Researcher: The binder covers a patch of strands, loops and helices on the sulfurtransferase TusB from Desulfovibrionaceae, where hydrophobic side chains lie among acidic ones.

Target: MEQVLVKVYGSITPADDALLRAAQSVAEEAVSLSGDMLLVSHEGIYFMMEDFLAAIKPCLRAGCEGRIDYIDVDEWTLTRYWIRDGIITHSTAGLNHVMDHSGH

Starting minibinder, 75 residues: MSKKEILKLVKKIFSKKAGSSKKMAEDLIKVLEKMPDDDEEFAEEFKKKLKSAKNNKEKQKVFDEIYVVFKKLAQ

Backbone model:
């Protein structure tokens, strides 16, 4: 019986095949293209977020925008990654504070 | 340390926010080094696998294998 410890959801646009292949090198089963949008969807015991971001960073160009949420189910925390003009930033908060801050 | 307590540590290692495969492998090796003598053969096998994994795909294969074994040990 599998237990879910991590949930990851997000998207990046615009995306091309190079970005998709970079994302697939770390998390092949969690990513797909829908039009010009890279979708990230994962529930499992882990997700290699630092490796994932390092792999895609060279493929993020000016104009790339997105958001990826990493949920630690055990600690009930959210780490949100924003992509703006190819630059990645992030913050972490407890999920109980989602409504008080930029919780999505 | 009981096997159920070890599994709790492993789950926390796996769920750590924004983890890297390198850091996860390092933390798992530390857990394996603290395992009791009765589990030494398993611990040495997986320490070798973690140290020899060259890329993300190989590391993740080991992570999947070791998690299954830790779950079985804790039953």
């Amino acid at each position: 019986m599998e237990q879910v410890l991590v949930k990851v959801y997000g998207s990046i646009t615009p995306a091309d095949d190079a970005l998709l292949r970079a994302a697939q090198s770390v998390a092949e089963e969690a990513v797909s293209l829908s039009g010009d949008m890279l979708l990230v969807s994962h529930e499992g015991i882990y997700f290699m977020m630092e490796d994932f971001l390092a792999a895609i960073k060279p493929c993020l160009r000016a104009g790339c925008e997105g958001r990826i949420d990493y949920i630690d189910v055990d600690e009930w925390t959210l780490t949100r990654y924003w992509i703006r003009d190819g630059i990645i930033t992030h913050s972490t908060a407890g999920l109980n504070h989602v409504m008080d801050h930029s919780g999505h | 340390m009981s096997k159920k307590e070890i599994l709790k540590l492993v789950k926390k290692i796996f769920s750590k926010k924004a983890g890297s495969s390198k850091k996860m492998a390092e933390d798992l090796i530390k857990v394996l080094e603290k395992m009791p003598d009765d589990d030494e053969e398993f611990a040495e096998e997986f320490k070798k696998k973690l140290k020899s994994a060259k890329n993300n795909k190989e590391k993740q294969k080991v992570f999947d294998e070791i998690y299954v074994v830790f779950k079985k040990l804790a039953q």

Modeller: All the structures and outcomes we discuss are computed, and none is measured. Each variant changes the binder and is compared with the working design, the best so far.

Researcher: What does K12→A/K16→Q/A18→L do, in helix 1 and the following loop?

Modeller: The modelled interface deteriorates sharply. Alanine cannot keep K12's salt bridge to target E75, Q16 loses a backbone hydrogen bond to target Y70, and L18 only grazes the surface. Binder K11 also lets go of target Q3 and L5.

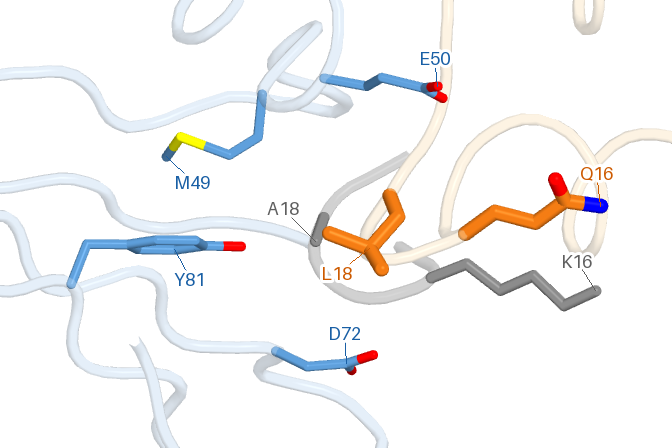
K16→Q/A18→L near target E50, D72 and Y81, with old side chains gray, new ones orange and target residues blue. In every panel, a dashed line is a polar contact in that particular model; the text goes by what most predictions agree on, which may be fewer bonds.

Researcher: And S15→W/S20→E/Q60→N, in helix 1, the loop and helix 4?

Modeller: Binding becomes far less likely, by the model. W15 gives up serine's hydrogen bonds to target Y70 and D72, E20 brings negative charge beside target E50, and the shorter N60 stops packing against target Y46 and M48. Any of these could contribute.

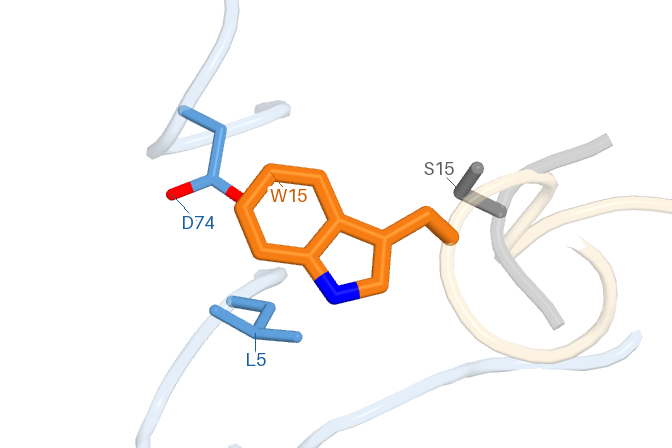
S15→W near target L5 and D74, with the old binder overlaid on the new pose.

Researcher: What about S15→R alone?

Modeller: The modelled interface deteriorates. Arginine forms salt bridges with target D72, D74 and E75, replacing serine's hydrogen bond to D72. Compact fit may matter more here than complementary charge.

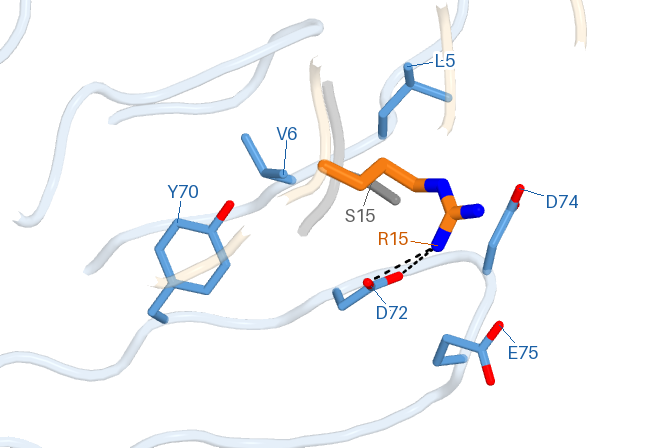
S15→R with target Y70, D72, D74 and E75.

Researcher: Y67→N, in helix 4?

Modeller: This variant is less likely to bind, by the model. Both residues touch target I45, but a small polar amide presumably covers that hydrophobic side chain less well than a ring.

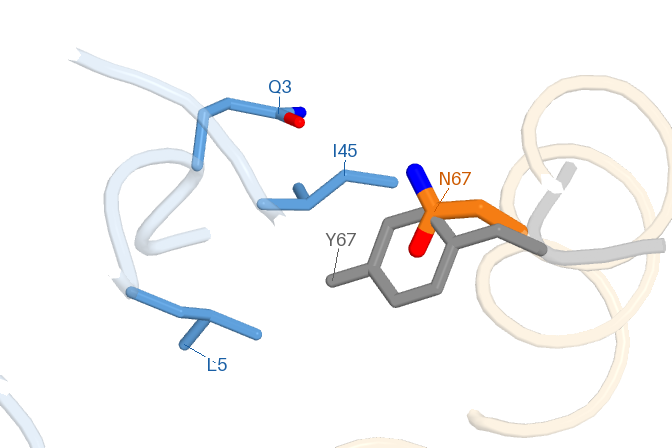
Y67→N with target Q3, L5 and I45.

Researcher: How does K16→S fare, in the loop?

Modeller: The modelled interface improves, making this the working design. The backbone bond to target Y70 persists. Elsewhere, binder M24 gains packing against target Y46 and binder K57 pairs with target E28, while binder S20 leaves target E50, so the benefit may be indirect.

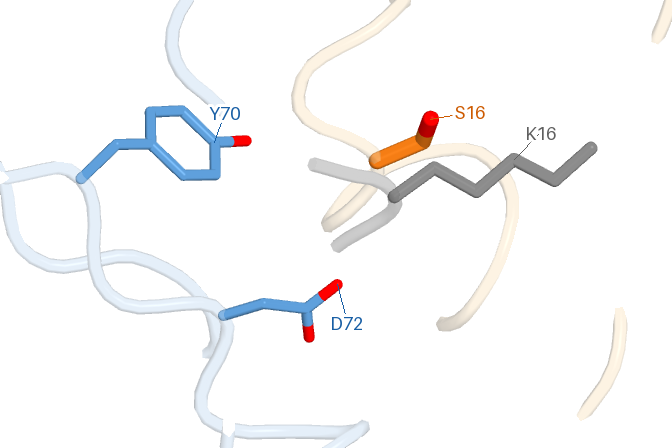
K16→S beside target Y70 and D72.

Researcher: What of S15→R/K34→Q, in helices 1 and 2?

Modeller: By the model, binding is less likely. R15 again reaches the three target acids, but binder K12 loses its bridge to target E75, and binder G19 its backbone bond to target E50. Position 34 makes no lasting contact either way.

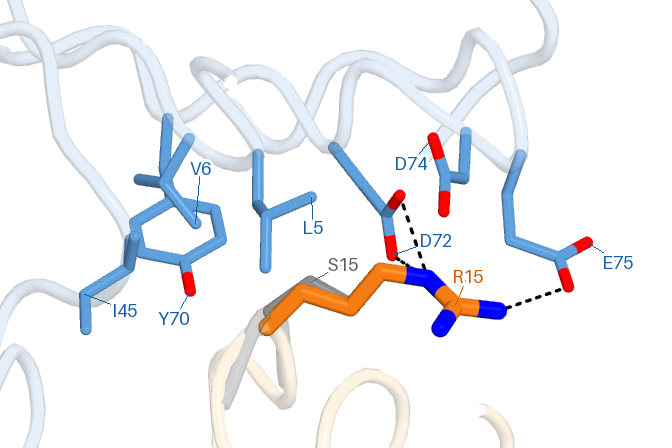
S15→R among target D72, D74 and E75.

Researcher: F14→V/K17→Q, in helix 1 and the loop?

Modeller: The modelled interface deteriorates greatly. F14 spans target I45 and Y46, whereas the smaller valine reaches only Y46. Q17 largely gives up lysine's packing against target Y70 and T79.

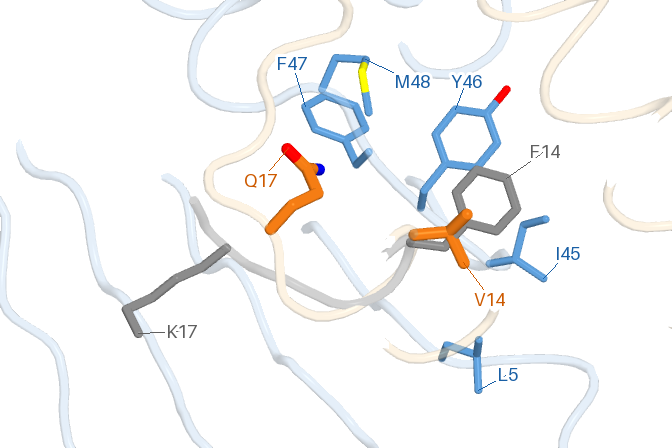
F14→V/K17→Q with target I45, Y46 and M48, the old binder overlaid on the new pose.

Researcher: And K11→R/F63→M, in helices 1 and 4?

Modeller: The model makes binding much less likely. R11 keeps lysine's contacts and adds a salt bridge to target D74, and M63 still meets target Y46 and M48. The contacts don't explain the drop, though losing the ring may matter.

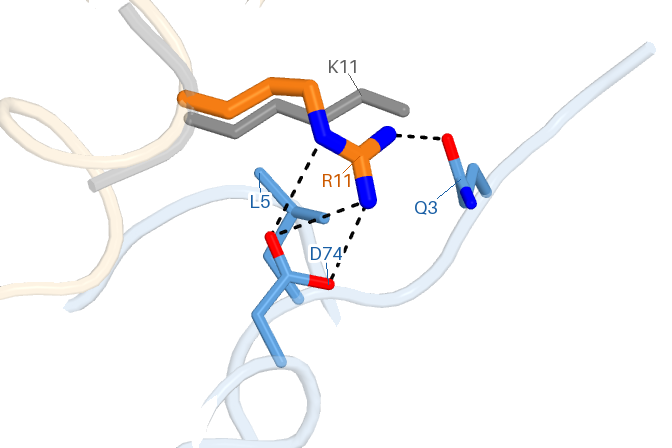
K11→R with target Q3, L5 and D74.

Researcher: What happens with F14→M/S16→M/N56→R, spanning helix 1, the loop and helix 4?

Modeller: There is a large deterioration in the modelled interface. Both methionines preserve the earlier contacts. R56 trades a hydrogen bond to target D51 for bonds to the target backbone at S25 and V26, perhaps displacing binder Q60, which loses its own V26 bond. Binder K57's salt bridge also goes.

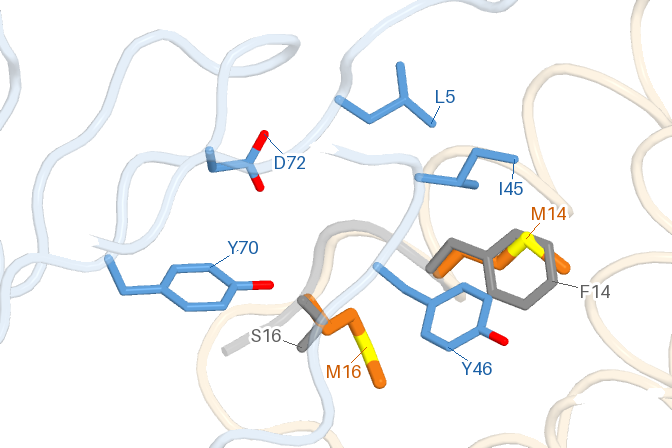
F14→M/S16→M near target I45, Y46 and Y70.

Researcher: A18→R/Q60→E/D64→Y, in the loop and helix 4?

Modeller: This is far less likely to bind, by the model. R18 gains a backbone bond to target E50, but E60, lacking glutamine's amide donor, loses the bond to target V26. Its backbone bond to target Y46 goes too, and position 64 abandons Y46 for target E2.

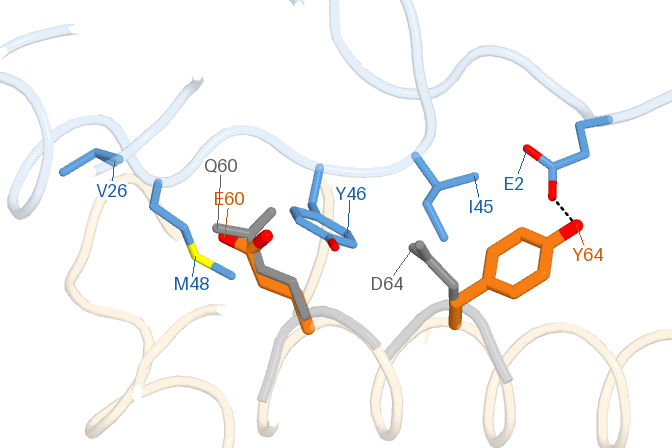
Q60→E/D64→Y with target E2, V26, Y46 and M48.

Researcher: How about K11→R/K17→P/K23→E, from helix 1 through to helix 2?

Modeller: The modelled interface improves, and all three changes enter the working design. R11 adds its bridge to target D74. P17 keeps packing against target Y70, though not T79, and may stiffen the loop. Position 23, previously out of contact, now puts an acid near target E50. No single change can take the credit.

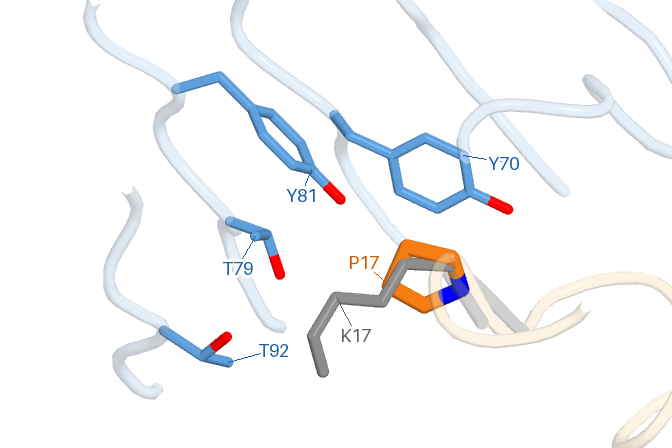
K17→P with target Y70, T79, Y81 and T92.

Researcher: And A18→N/F63→L?

Modeller: Binding is much less likely, by the model. Position 18 still only brushes target E50, while L63 keeps target Y46 but loses M48. That again suggests a need for phenylalanine's broad ring, though neither variant isolates it.

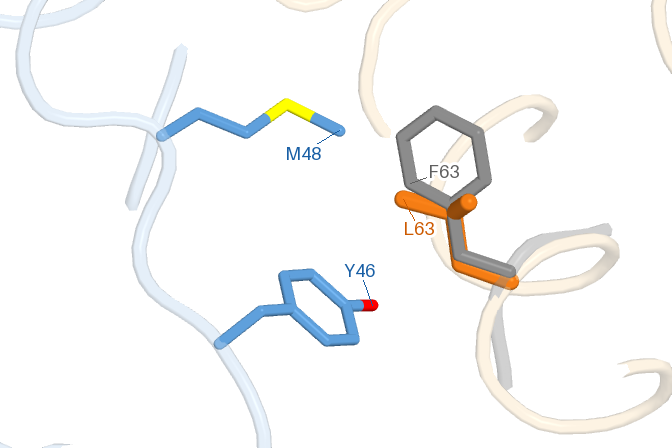
F63→L beside target Y46 and M48.

Researcher: What does F14→L do alone?

Modeller: The modelled interface deteriorates severely. Leucine retains target Y46 but misses I45, and binder M24 and F63 both lose target M48. Hydrophobicity alone seems insufficient, and the ring may help seat its neighbours.

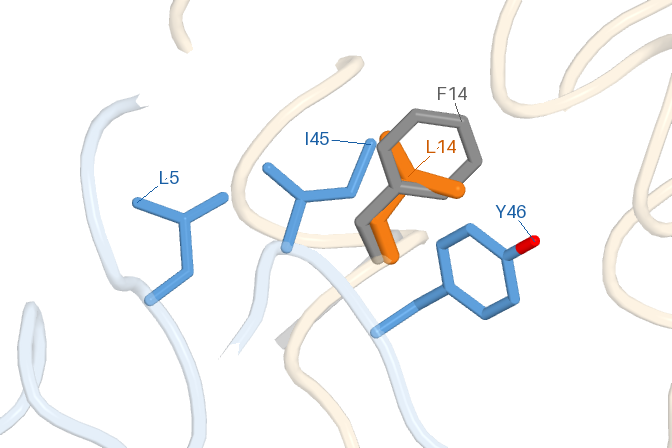
F14→L with target L5, I45 and Y46.

Researcher: S20→T/Y67→F, in the loop and helix 4?

Modeller: This is more likely to bind, by the model, and becomes the working design. T20 loses a backbone bond to target E50, but binder E23 also escapes that acid. F67 keeps tyrosine's packing against target L5 and I45, nonpolar partners that may suit a ring without a hydroxyl. Either change could be responsible.

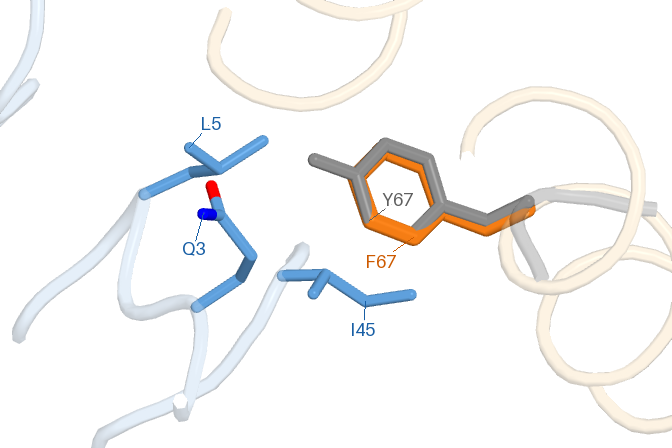
Y67→F with target Q3, L5 and I45.

Researcher: What about S15→K?

Modeller: The modelled interface deteriorates steeply. Lysine exchanges serine's side-chain hydrogen bond for salt bridges to target D72 and E75, while binder S16 loses its bond to target Y70. As with arginine, a long side chain seems to fit poorly.

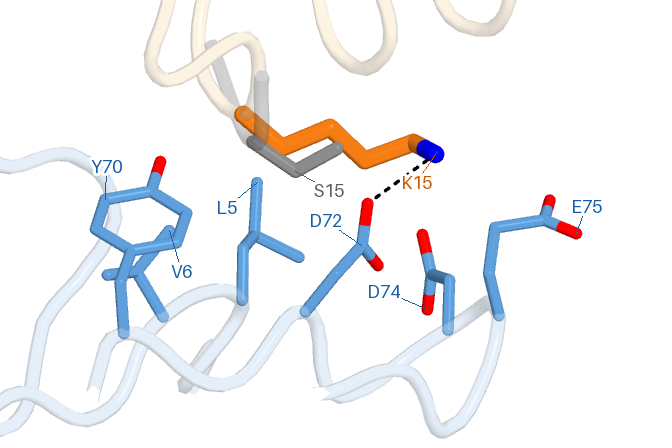
K15 from S15→K, with the old serine and target Y70, D72, D74 and E75.

Researcher: And S16→N/P17→W/D64→Y?

Modeller: By the model, binding is far less likely. The binder cannot be placed reliably, so its new contacts are unknown. The replaced loop residues engage target Y70, and D64 hydrogen-bonds to target Y46.

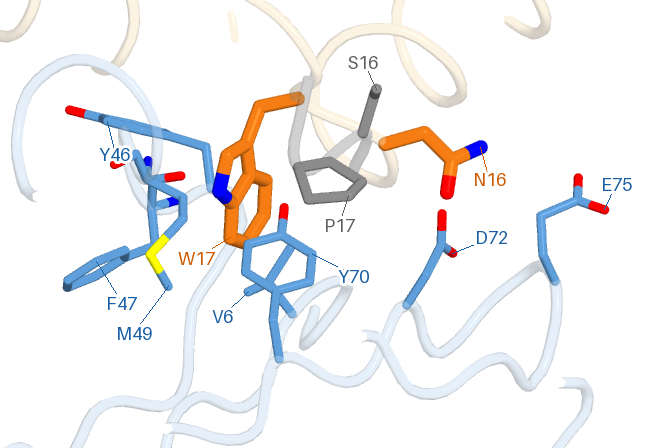
S16→N/P17→W near target Y70 and D72, with the variant overlaid on the earlier pose.

Researcher: How does F14→Q/S16→Y fare?

Modeller: It is much less likely to bind, by the model, and its placement is uncertain. Plausibly, polar glutamine cannot replace the ring against target I45 and Y46, or tyrosine crowds the loop near target Y70.

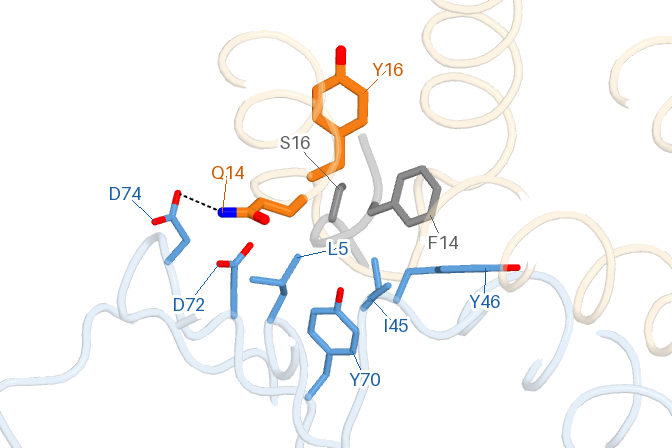
F14→Q/S16→Y with target I45, Y46 and Y70.

Researcher: R11→I/S15→I/S21→W, in helices 1 and 2?

Modeller: The predicted likelihood of binding falls sharply, and no dependable arrangement emerges. Hydrophobic residues replace the partners of target D74, D72 and D51 respectively, which may leave those acids unsatisfied.

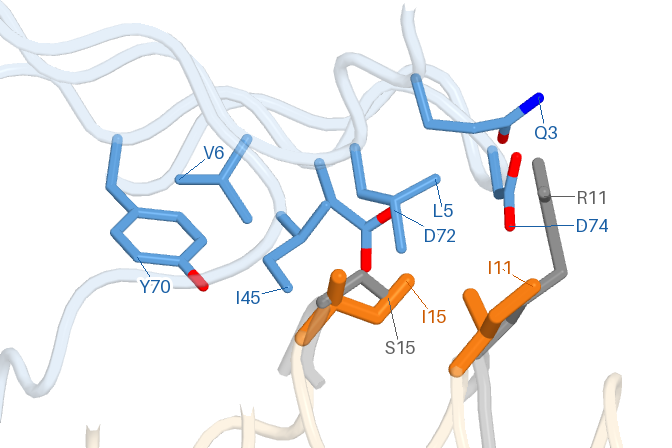
R11→I/S15→I near target Q3, D72 and D74, with the variant overlaid on the earlier pose.

Researcher: Which design is best overall?

Modeller: The one carrying K11→R/K16→S/K17→P/S20→T/K23→E/Y67→F. Its interface is confidently predicted and greatly improved over the start.

Final sequence: MSKKEILKLVRKIFSSPAGTSKEMAEDLIKVLEKMPDDDEEFAEEFKKKLKSAKNNKEKQKVFDEIFVVFKKLAQ

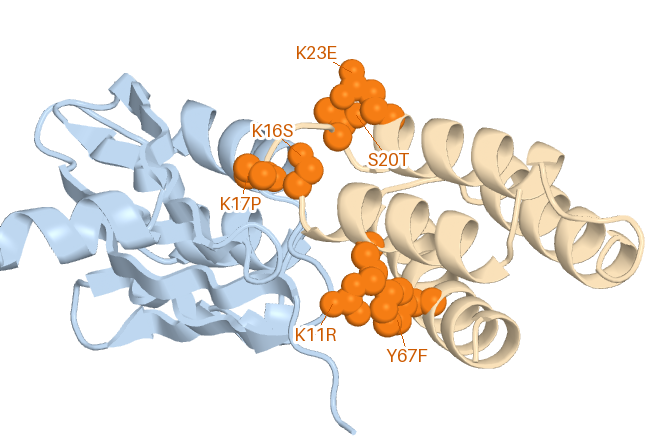
The final complex, with the target pale blue, the binder pale orange and changed side chains as orange spheres.

Researcher: What does this target want from a binder?

Modeller: The predictions favor aromatic rings at binder positions 14, 63 and 67, covering target L5, I45, Y46 and M48. Around them they favor hydrogen bonds from binder S15 to target Y70 and D72, S21 to target D51, Q60 to target V26 and Y46, and D64 to target Y46. The preferred design also sets a compact S16 and P17 against target Y70, and R11 against target D74. Only positions 14, 15, 16 and 67 are changed alone, so the rest is less certain.

The predictions argue against replacing those rings with smaller or polar side chains, and against putting a long residue at position 15, even one that gains salt bridges.